Biochemist: The target is an Immunity 22 family protein from Eubacteriales: MGRNCVEIFDFWCNDRESNDPYGTEFKVRVCSNGEDNYGESEEEYVGTGSWMCGIEEVRNFVGQLDEMNHLQGKHAEIKDVSYGGRLCFDLDRMGHVQVSGTLFGVYGIQSLKFEFTGDQTALGPFLDGLRECLRG

The starting nanobody is: QVQLVESGGGLVQAGGSLRLSCAASGSLRGILLVGWYRQAPGKQRELVAAIFGSGKKDYADSVKGRFTLSRDNAKNTVYLQMNSLKPEDTAVYYCNVRPLGRYWGQGTQVTVSS

The two are predicted to dock like this:
């Protein structure tokens, strides 16, 4: 869906060979349009949250996404240790990817709970982008 | 641009104490975590201790019971009290703040003689 999106950006890691559990940071942006049975198609919900975790958590997430992209797994998840944010991908029987979770803003005050459906064809490009973040 | 200044290092005999300071040049408002890291020659920089904005503290196993974090919000400063120092604690000590933590200072040298 061209209007629903999830993006990881501003990726930074202090040492990709480190086991620092706080050494990786990035931002997650989601954009979810609203369309319901009443024909509303111009709603937009956009949020950006901050993530902090270890680099191994990112590697695990990439591995889970890779399994989903090859239809060998149905769930991928990455958790933020700073404010408790979550980003989840779930593959259903029809090949649709459900994207869900919670973003927290700076200071952990603002939040956005989101859930939207995409298709499997968007998973590959997202995964490739994450692989590039891991390489530097 | 936030700048961090580490101070309080020096030469001390084993069993001694030092207090390190991490002073920020700007506001620490919105800081998730202030972390102390150390790096000995030829080794990777490692996390020593961290204090979250909530006040939660986390210590590396090698320093638990010997090192204590504290924070003075009026001075935008975090302290690391280092007791019962060992030669293995010899390193340059750095502080780093998150999420703005893309900046590292010059560090402060701690040398523990046997």

Where do they meet?

Structural biologist: At a patch of aromatic and acidic residues. With each chain numbered sequentially, nanobody Leu33, Leu47 and Phe52 surround Tyr22 on a target loop, and nanobody Leu32 and Leu33 cover Met52 on a target strand. CDR3 arginines pair with target Asp10 and Glu25. All structures and outcomes here come from computation, not measurement.

Biochemist: Call the best design so far the template. Does the G101D, R102S mutant retain, exceed or fall short of its binding?

Structural biologist: It is predicted to fall short. In CDR3, Arg102 pairs with target Asp10 and rests on Trp12, while Gly101 only grazes the surface. The mutant has no reliable placement, but added negative charge probably suits this acidic patch poorly.

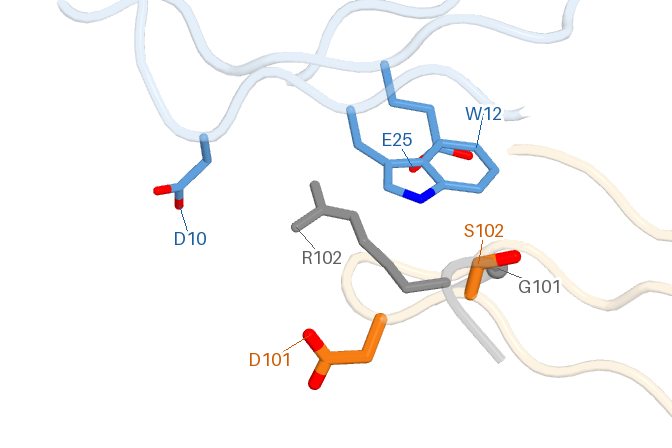
G101D and R102S near target Asp10, Trp12 and Glu25, with old side chains gray, new ones orange and target residues blue. Only one of the repeated predictions is pictured each time, with dashes for its possible hydrogen bonds; the discussion ignores those that don't recur across predictions.

Biochemist: How does F52S with R98I compare?

Structural biologist: Predicted binding is weaker, and the new contacts are uncertain. CDR2 loses a ring against target Tyr22. CDR3 loses Arg98, which pairs with target Glu25, hydrogen-bonds to the Tyr22 backbone and touches Trp12 and Met52. Either loss could matter.

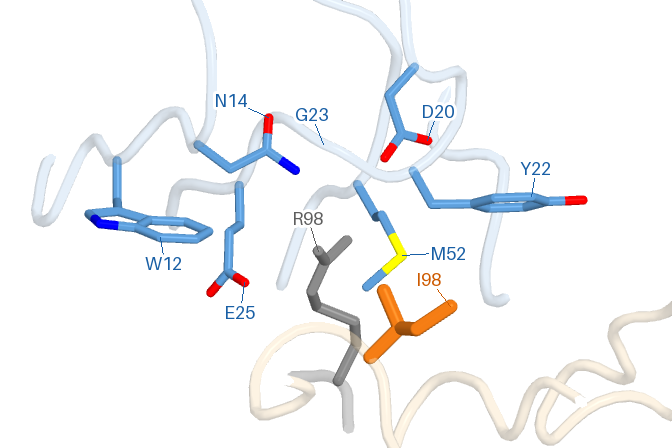
R98I near target Trp12, Tyr22, Glu25 and Met52.

Biochemist: If we make D58E and R102P, do we lose affinity?

Structural biologist: Yes, predicted affinity falls, with no dependable pose. CDR2's Asp58 hydrogen-bonds to target Tyr22, and the longer glutamate may fit less well. Proline cannot replace Arg102's salt bridge and may distort CDR3.

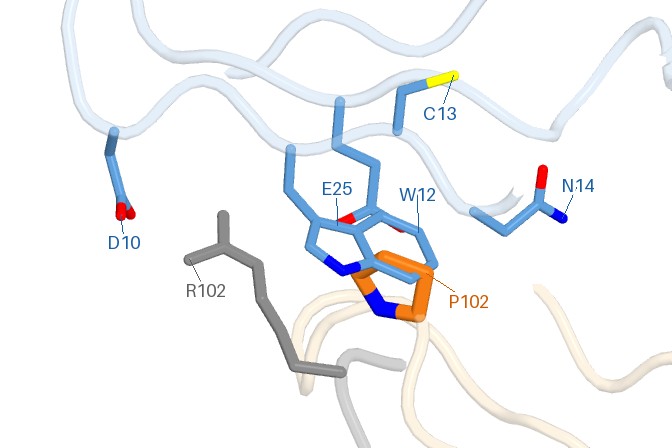
R102P, overlaid on the template's pose, near target Asp10 and Trp12.

Biochemist: Does R29I with R98V match, beat or trail the template?

Structural biologist: It trails in the prediction, and its position is unresolved. CDR1's Arg29 only brushes target Tyr107, so losing Arg98's polar bonds seems the likelier cause, though both edits remove positive charge.

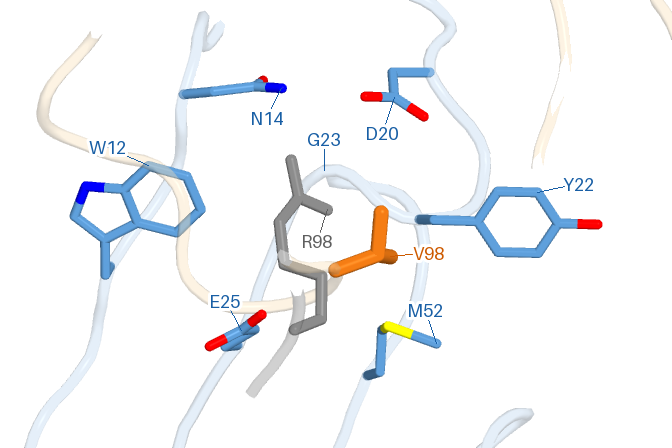
R98V, overlaid on the template's pose, near target Tyr22 and Glu25.

Biochemist: How does the L33P, R98Q mutant bind?

Structural biologist: More weakly, by prediction, with no trustworthy contacts to inspect. Proline may bend CDR1 where Leu33 meets target Tyr22 and Met52. Glutamine can hydrogen-bond but lacks the charge to pair with target Glu25.

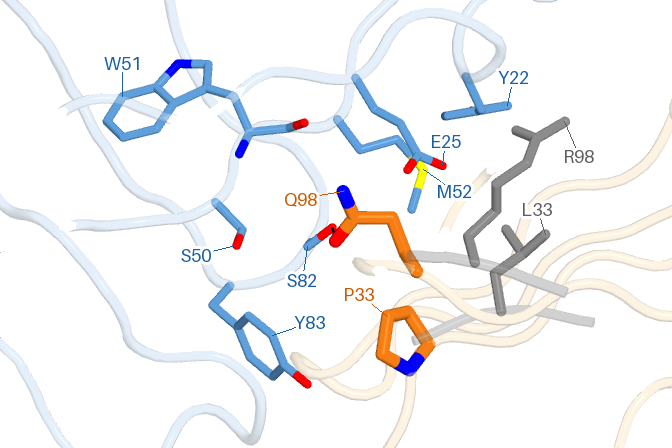
L33P and R98Q near target Tyr22, Glu25 and Met52.

Biochemist: Do G30N and L32K cost affinity?

Structural biologist: No, predicted affinity rises, and this becomes the template. In CDR1, Gly30 hardly reaches the target, whereas Asn30 rests against its Val106. Lys32 keeps leucine's contacts with target Met52, Ser82 and Tyr83 and adds hydrogen bonds to Ser50. A greasy stem with a polar tip plausibly suits this mixed surface, though either edit may contribute.

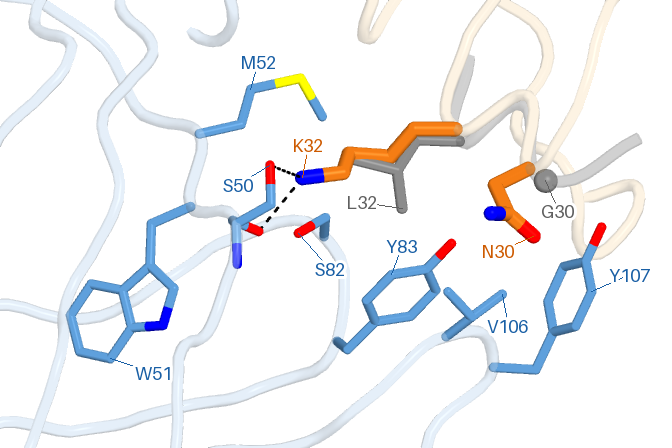
G30N and L32K near target Ser50, Met52, Tyr83 and Val106.

Biochemist: Does F52I with S54N retain, exceed or fall short of that binding?

Structural biologist: It is predicted to exceed it, and both edits carry forward. Ile52 keeps phenylalanine's contact with target Tyr22, though not Met52. Ser54 only skims target Tyr107, while Asn54 forms a backbone-to-backbone hydrogen bond with target Ser82. Nanobody Ile31 also gains a bond to target Tyr83, and Arg102 a salt bridge to target Glu25, suggesting that the loops settle differently.

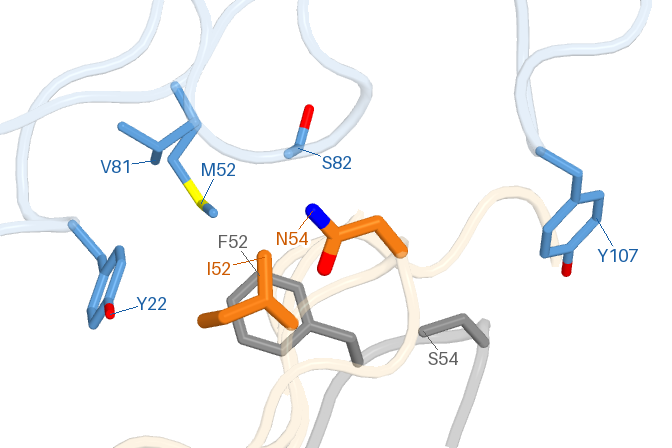
F52I and S54N near target Tyr22, Met52 and Ser82.

Biochemist: How does L33W with R98K compare?

Structural biologist: Modelled binding is far weaker. Trp33 touches target Tyr22 and Met52, as leucine does. In this template Arg98 engages target Asp20 and Tyr22; lysine meets Glu25 and Met52 instead. CDR1 loses contacts with target Ser50, Tyr83 and Val106, perhaps displaced by the bulky tryptophan.

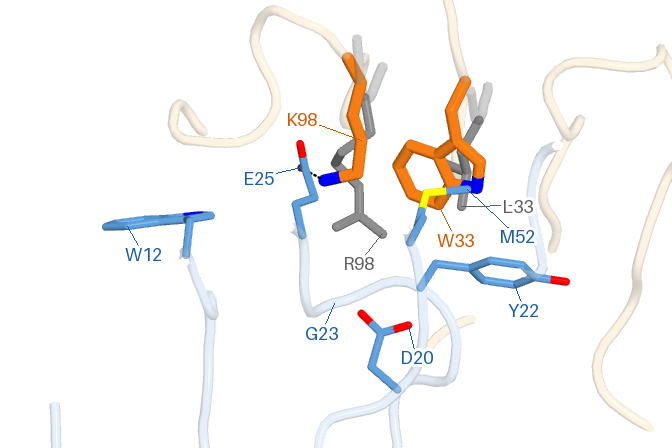
L33W and R98K near target Asp20, Tyr22, Glu25 and Met52.

Biochemist: If we make I52F and G101R, do we lose affinity?

Structural biologist: Yes, computed affinity falls. Arg101 reaches target Asp10 and Trp12, where glycine has no steady contact, and Phe52 touches target Ser82 as well as Tyr22. But nanobody Ile31 and Asn54 lose their backbone hydrogen bonds, which may outweigh those gains.

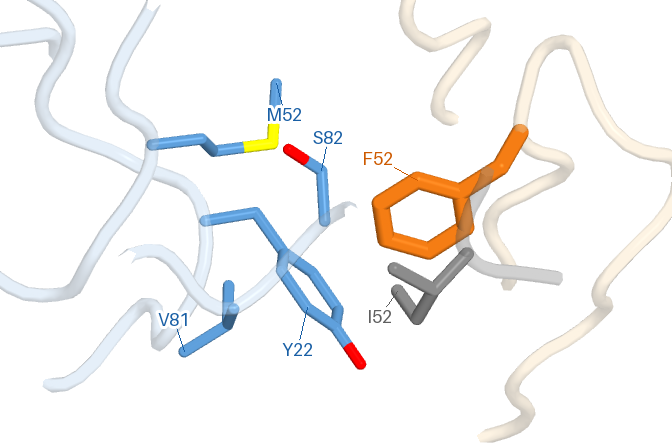
I52F near target Tyr22 and Ser82.

Biochemist: Does N30H match, beat or trail the template?

Structural biologist: It roughly matches in the prediction, so Asn30 stays. Both side chains lean on target Val106, and the ring apparently adds little.

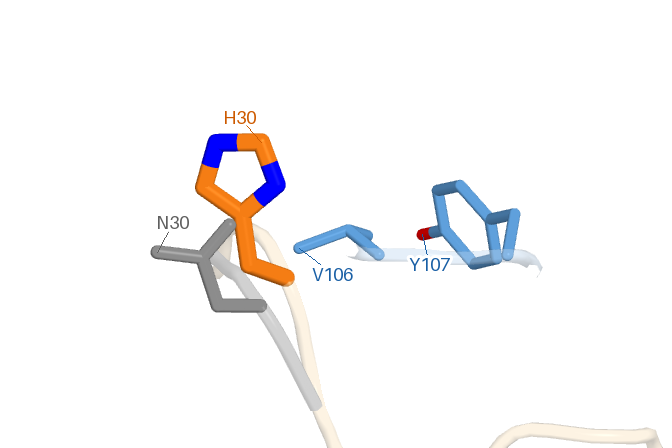
N30H near target Val106 and Tyr107.

Biochemist: How does the I52Y, R102V mutant bind?

Structural biologist: Far more weakly, by prediction, with no clear pose. Tyrosine may crowd Ile52's spot against target Tyr22, and valine cannot reproduce Arg102's salt bridge to target Glu25.

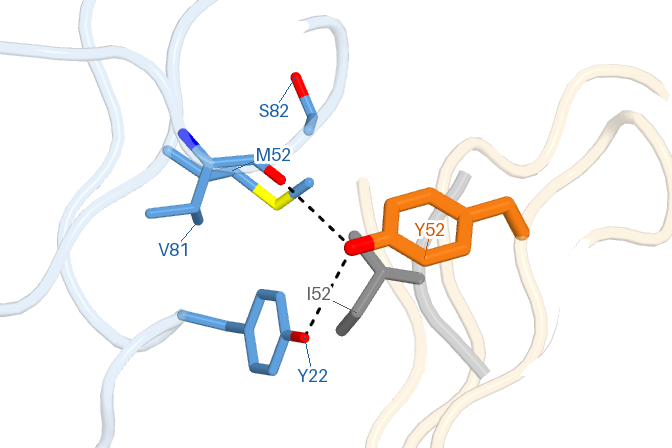
I52Y near target Tyr22 and Met52.

Biochemist: Do R98Y and R102G cost affinity?

Structural biologist: Yes, predicted affinity drops sharply. The mutant cannot be placed reliably, but removing the partners of both target Asp20 and Glu25 probably unmoors CDR3.

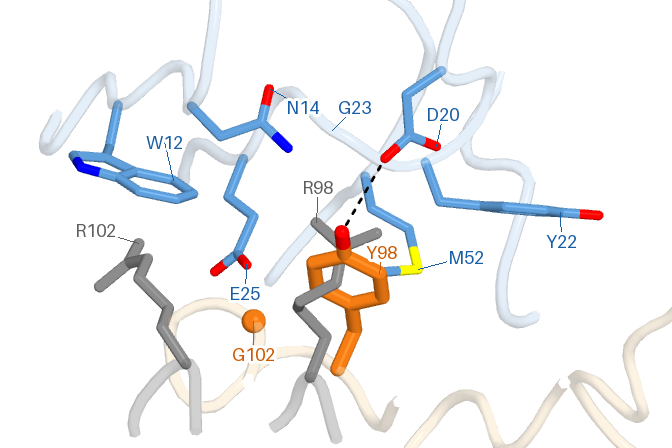
R98Y and R102G near target Trp12, Asp20 and Glu25.

Biochemist: Does N30L with R98D retain, exceed or fall short of the template's binding?

Structural biologist: It is predicted to fall far short, with its geometry in doubt. Leucine's effect beside target Val106 is unknown, while aspartate would likely repel target Asp20, which Arg98 attracts.

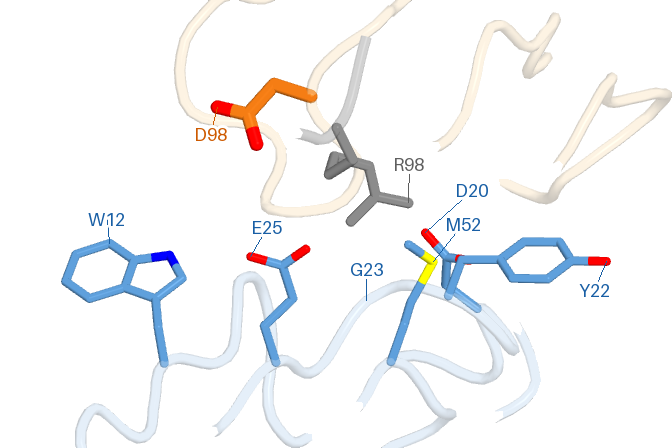
R98D near target Asp20, Tyr22 and Glu25.

Biochemist: How does R98F with R102H compare?

Structural biologist: Modelled binding is weaker. Phe98 lies against target Glu25, Ser50, Trp51 and Met52, while His102 keeps target Trp12 and hydrogen-bonds to Glu25. Both arginine salt bridges are gone, and the new packing apparently does not compensate.

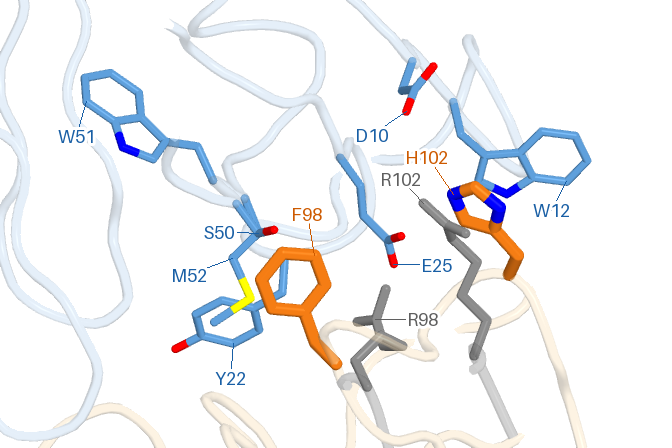
R98F and R102H near target Trp12, Glu25, Trp51 and Met52.

Biochemist: If we make P99G, do we lose affinity?

Structural biologist: No, we gain it in the prediction, and Gly99 joins the template. Proline scarcely meets target Glu25 and glycine makes no steady contact, so the effect looks indirect, perhaps through a more flexible CDR3. Nanobody Lys32 gains a salt bridge to target Glu25, giving up hydrogen bonds to Ser82 and the Ser50 backbone.

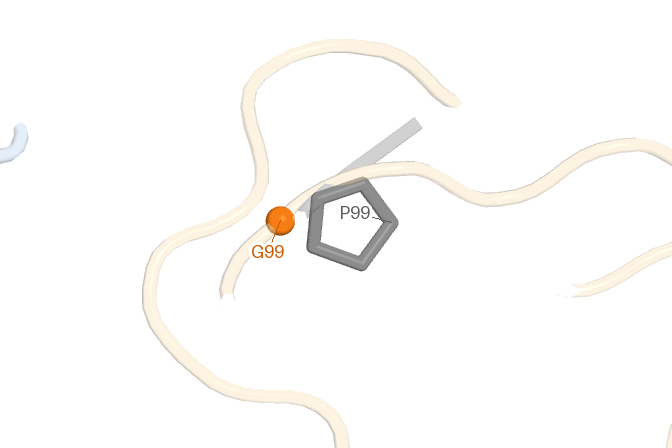
P99G, with no target residue close enough to draw.

Biochemist: Does I31L with D58Y match, beat or trail that template?

Structural biologist: It is predicted to beat it, and both edits stay. Tyr58 gives up aspartate's hydrogen bond to target Tyr22 but lies against both Pro21 and Tyr22, rings that plausibly suit an aromatic partner. Ile31's backbone bonds to target Tyr83 and Tyr107 give way to Leu31 resting on Tyr107, while the backbones of nanobody Asn30 and Lys32 now bond to that Tyr83. Neither edit can be credited alone.

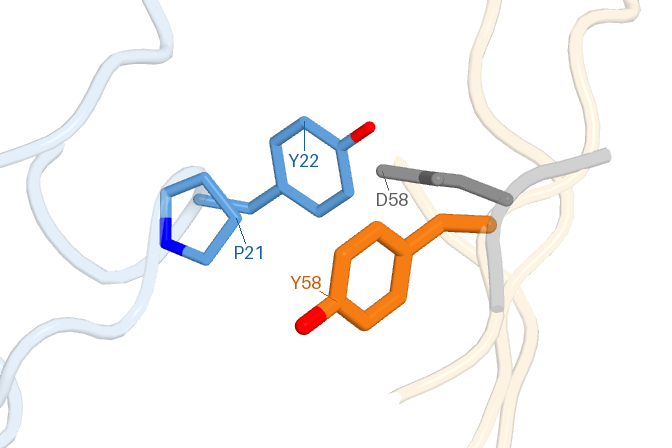
D58Y near target Pro21 and Tyr22.

Biochemist: Which design is best overall?

Structural biologist: The one carrying G30N, I31L, L32K, F52I, S54N, D58Y and P99G, confidently modelled and predicted to bind far better than the start: QVQLVESGGGLVQAGGSLRLSCAASGSLRNLKLVGWYRQAPGKQRELVAAIIGNGKKYYADSVKGRFTLSRDNAKNTVYLQMNSLKPEDTAVYYCNVRGLGRYWGQGTQVTVSS

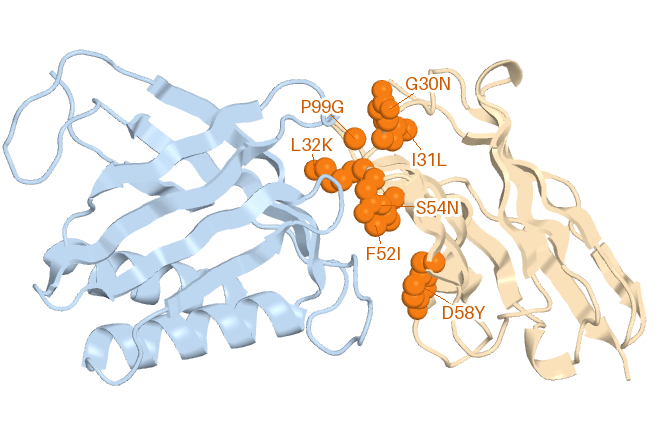
The final complex, target pale blue and nanobody pale orange, with side chains that differ from the start as orange spheres.

Biochemist: What does this target want from a binder?

Structural biologist: The predictions favor positive charge around target Glu25, supplied by binder Lys32, Arg98 and Arg102, with both arginines also resting on target Trp12. They favor hydrophobic cover for target Pro21, Tyr22 and Met52, from binder Leu33, Leu47, Ile52 and Tyr58. Binder Asn54 and the CDR1 backbone hydrogen-bond to the target's Val81 to Tyr83 loop, framework Tyr37 bonds to target Asp20, and binder position 99 does better with glycine than proline.

They disfavor replacing either arginine: every such mutant fares worse, although each carries a second edit. With the same caveat, avoid acidic residues in CDR3, proline or tryptophan at binder position 33, and aromatic rings at 52.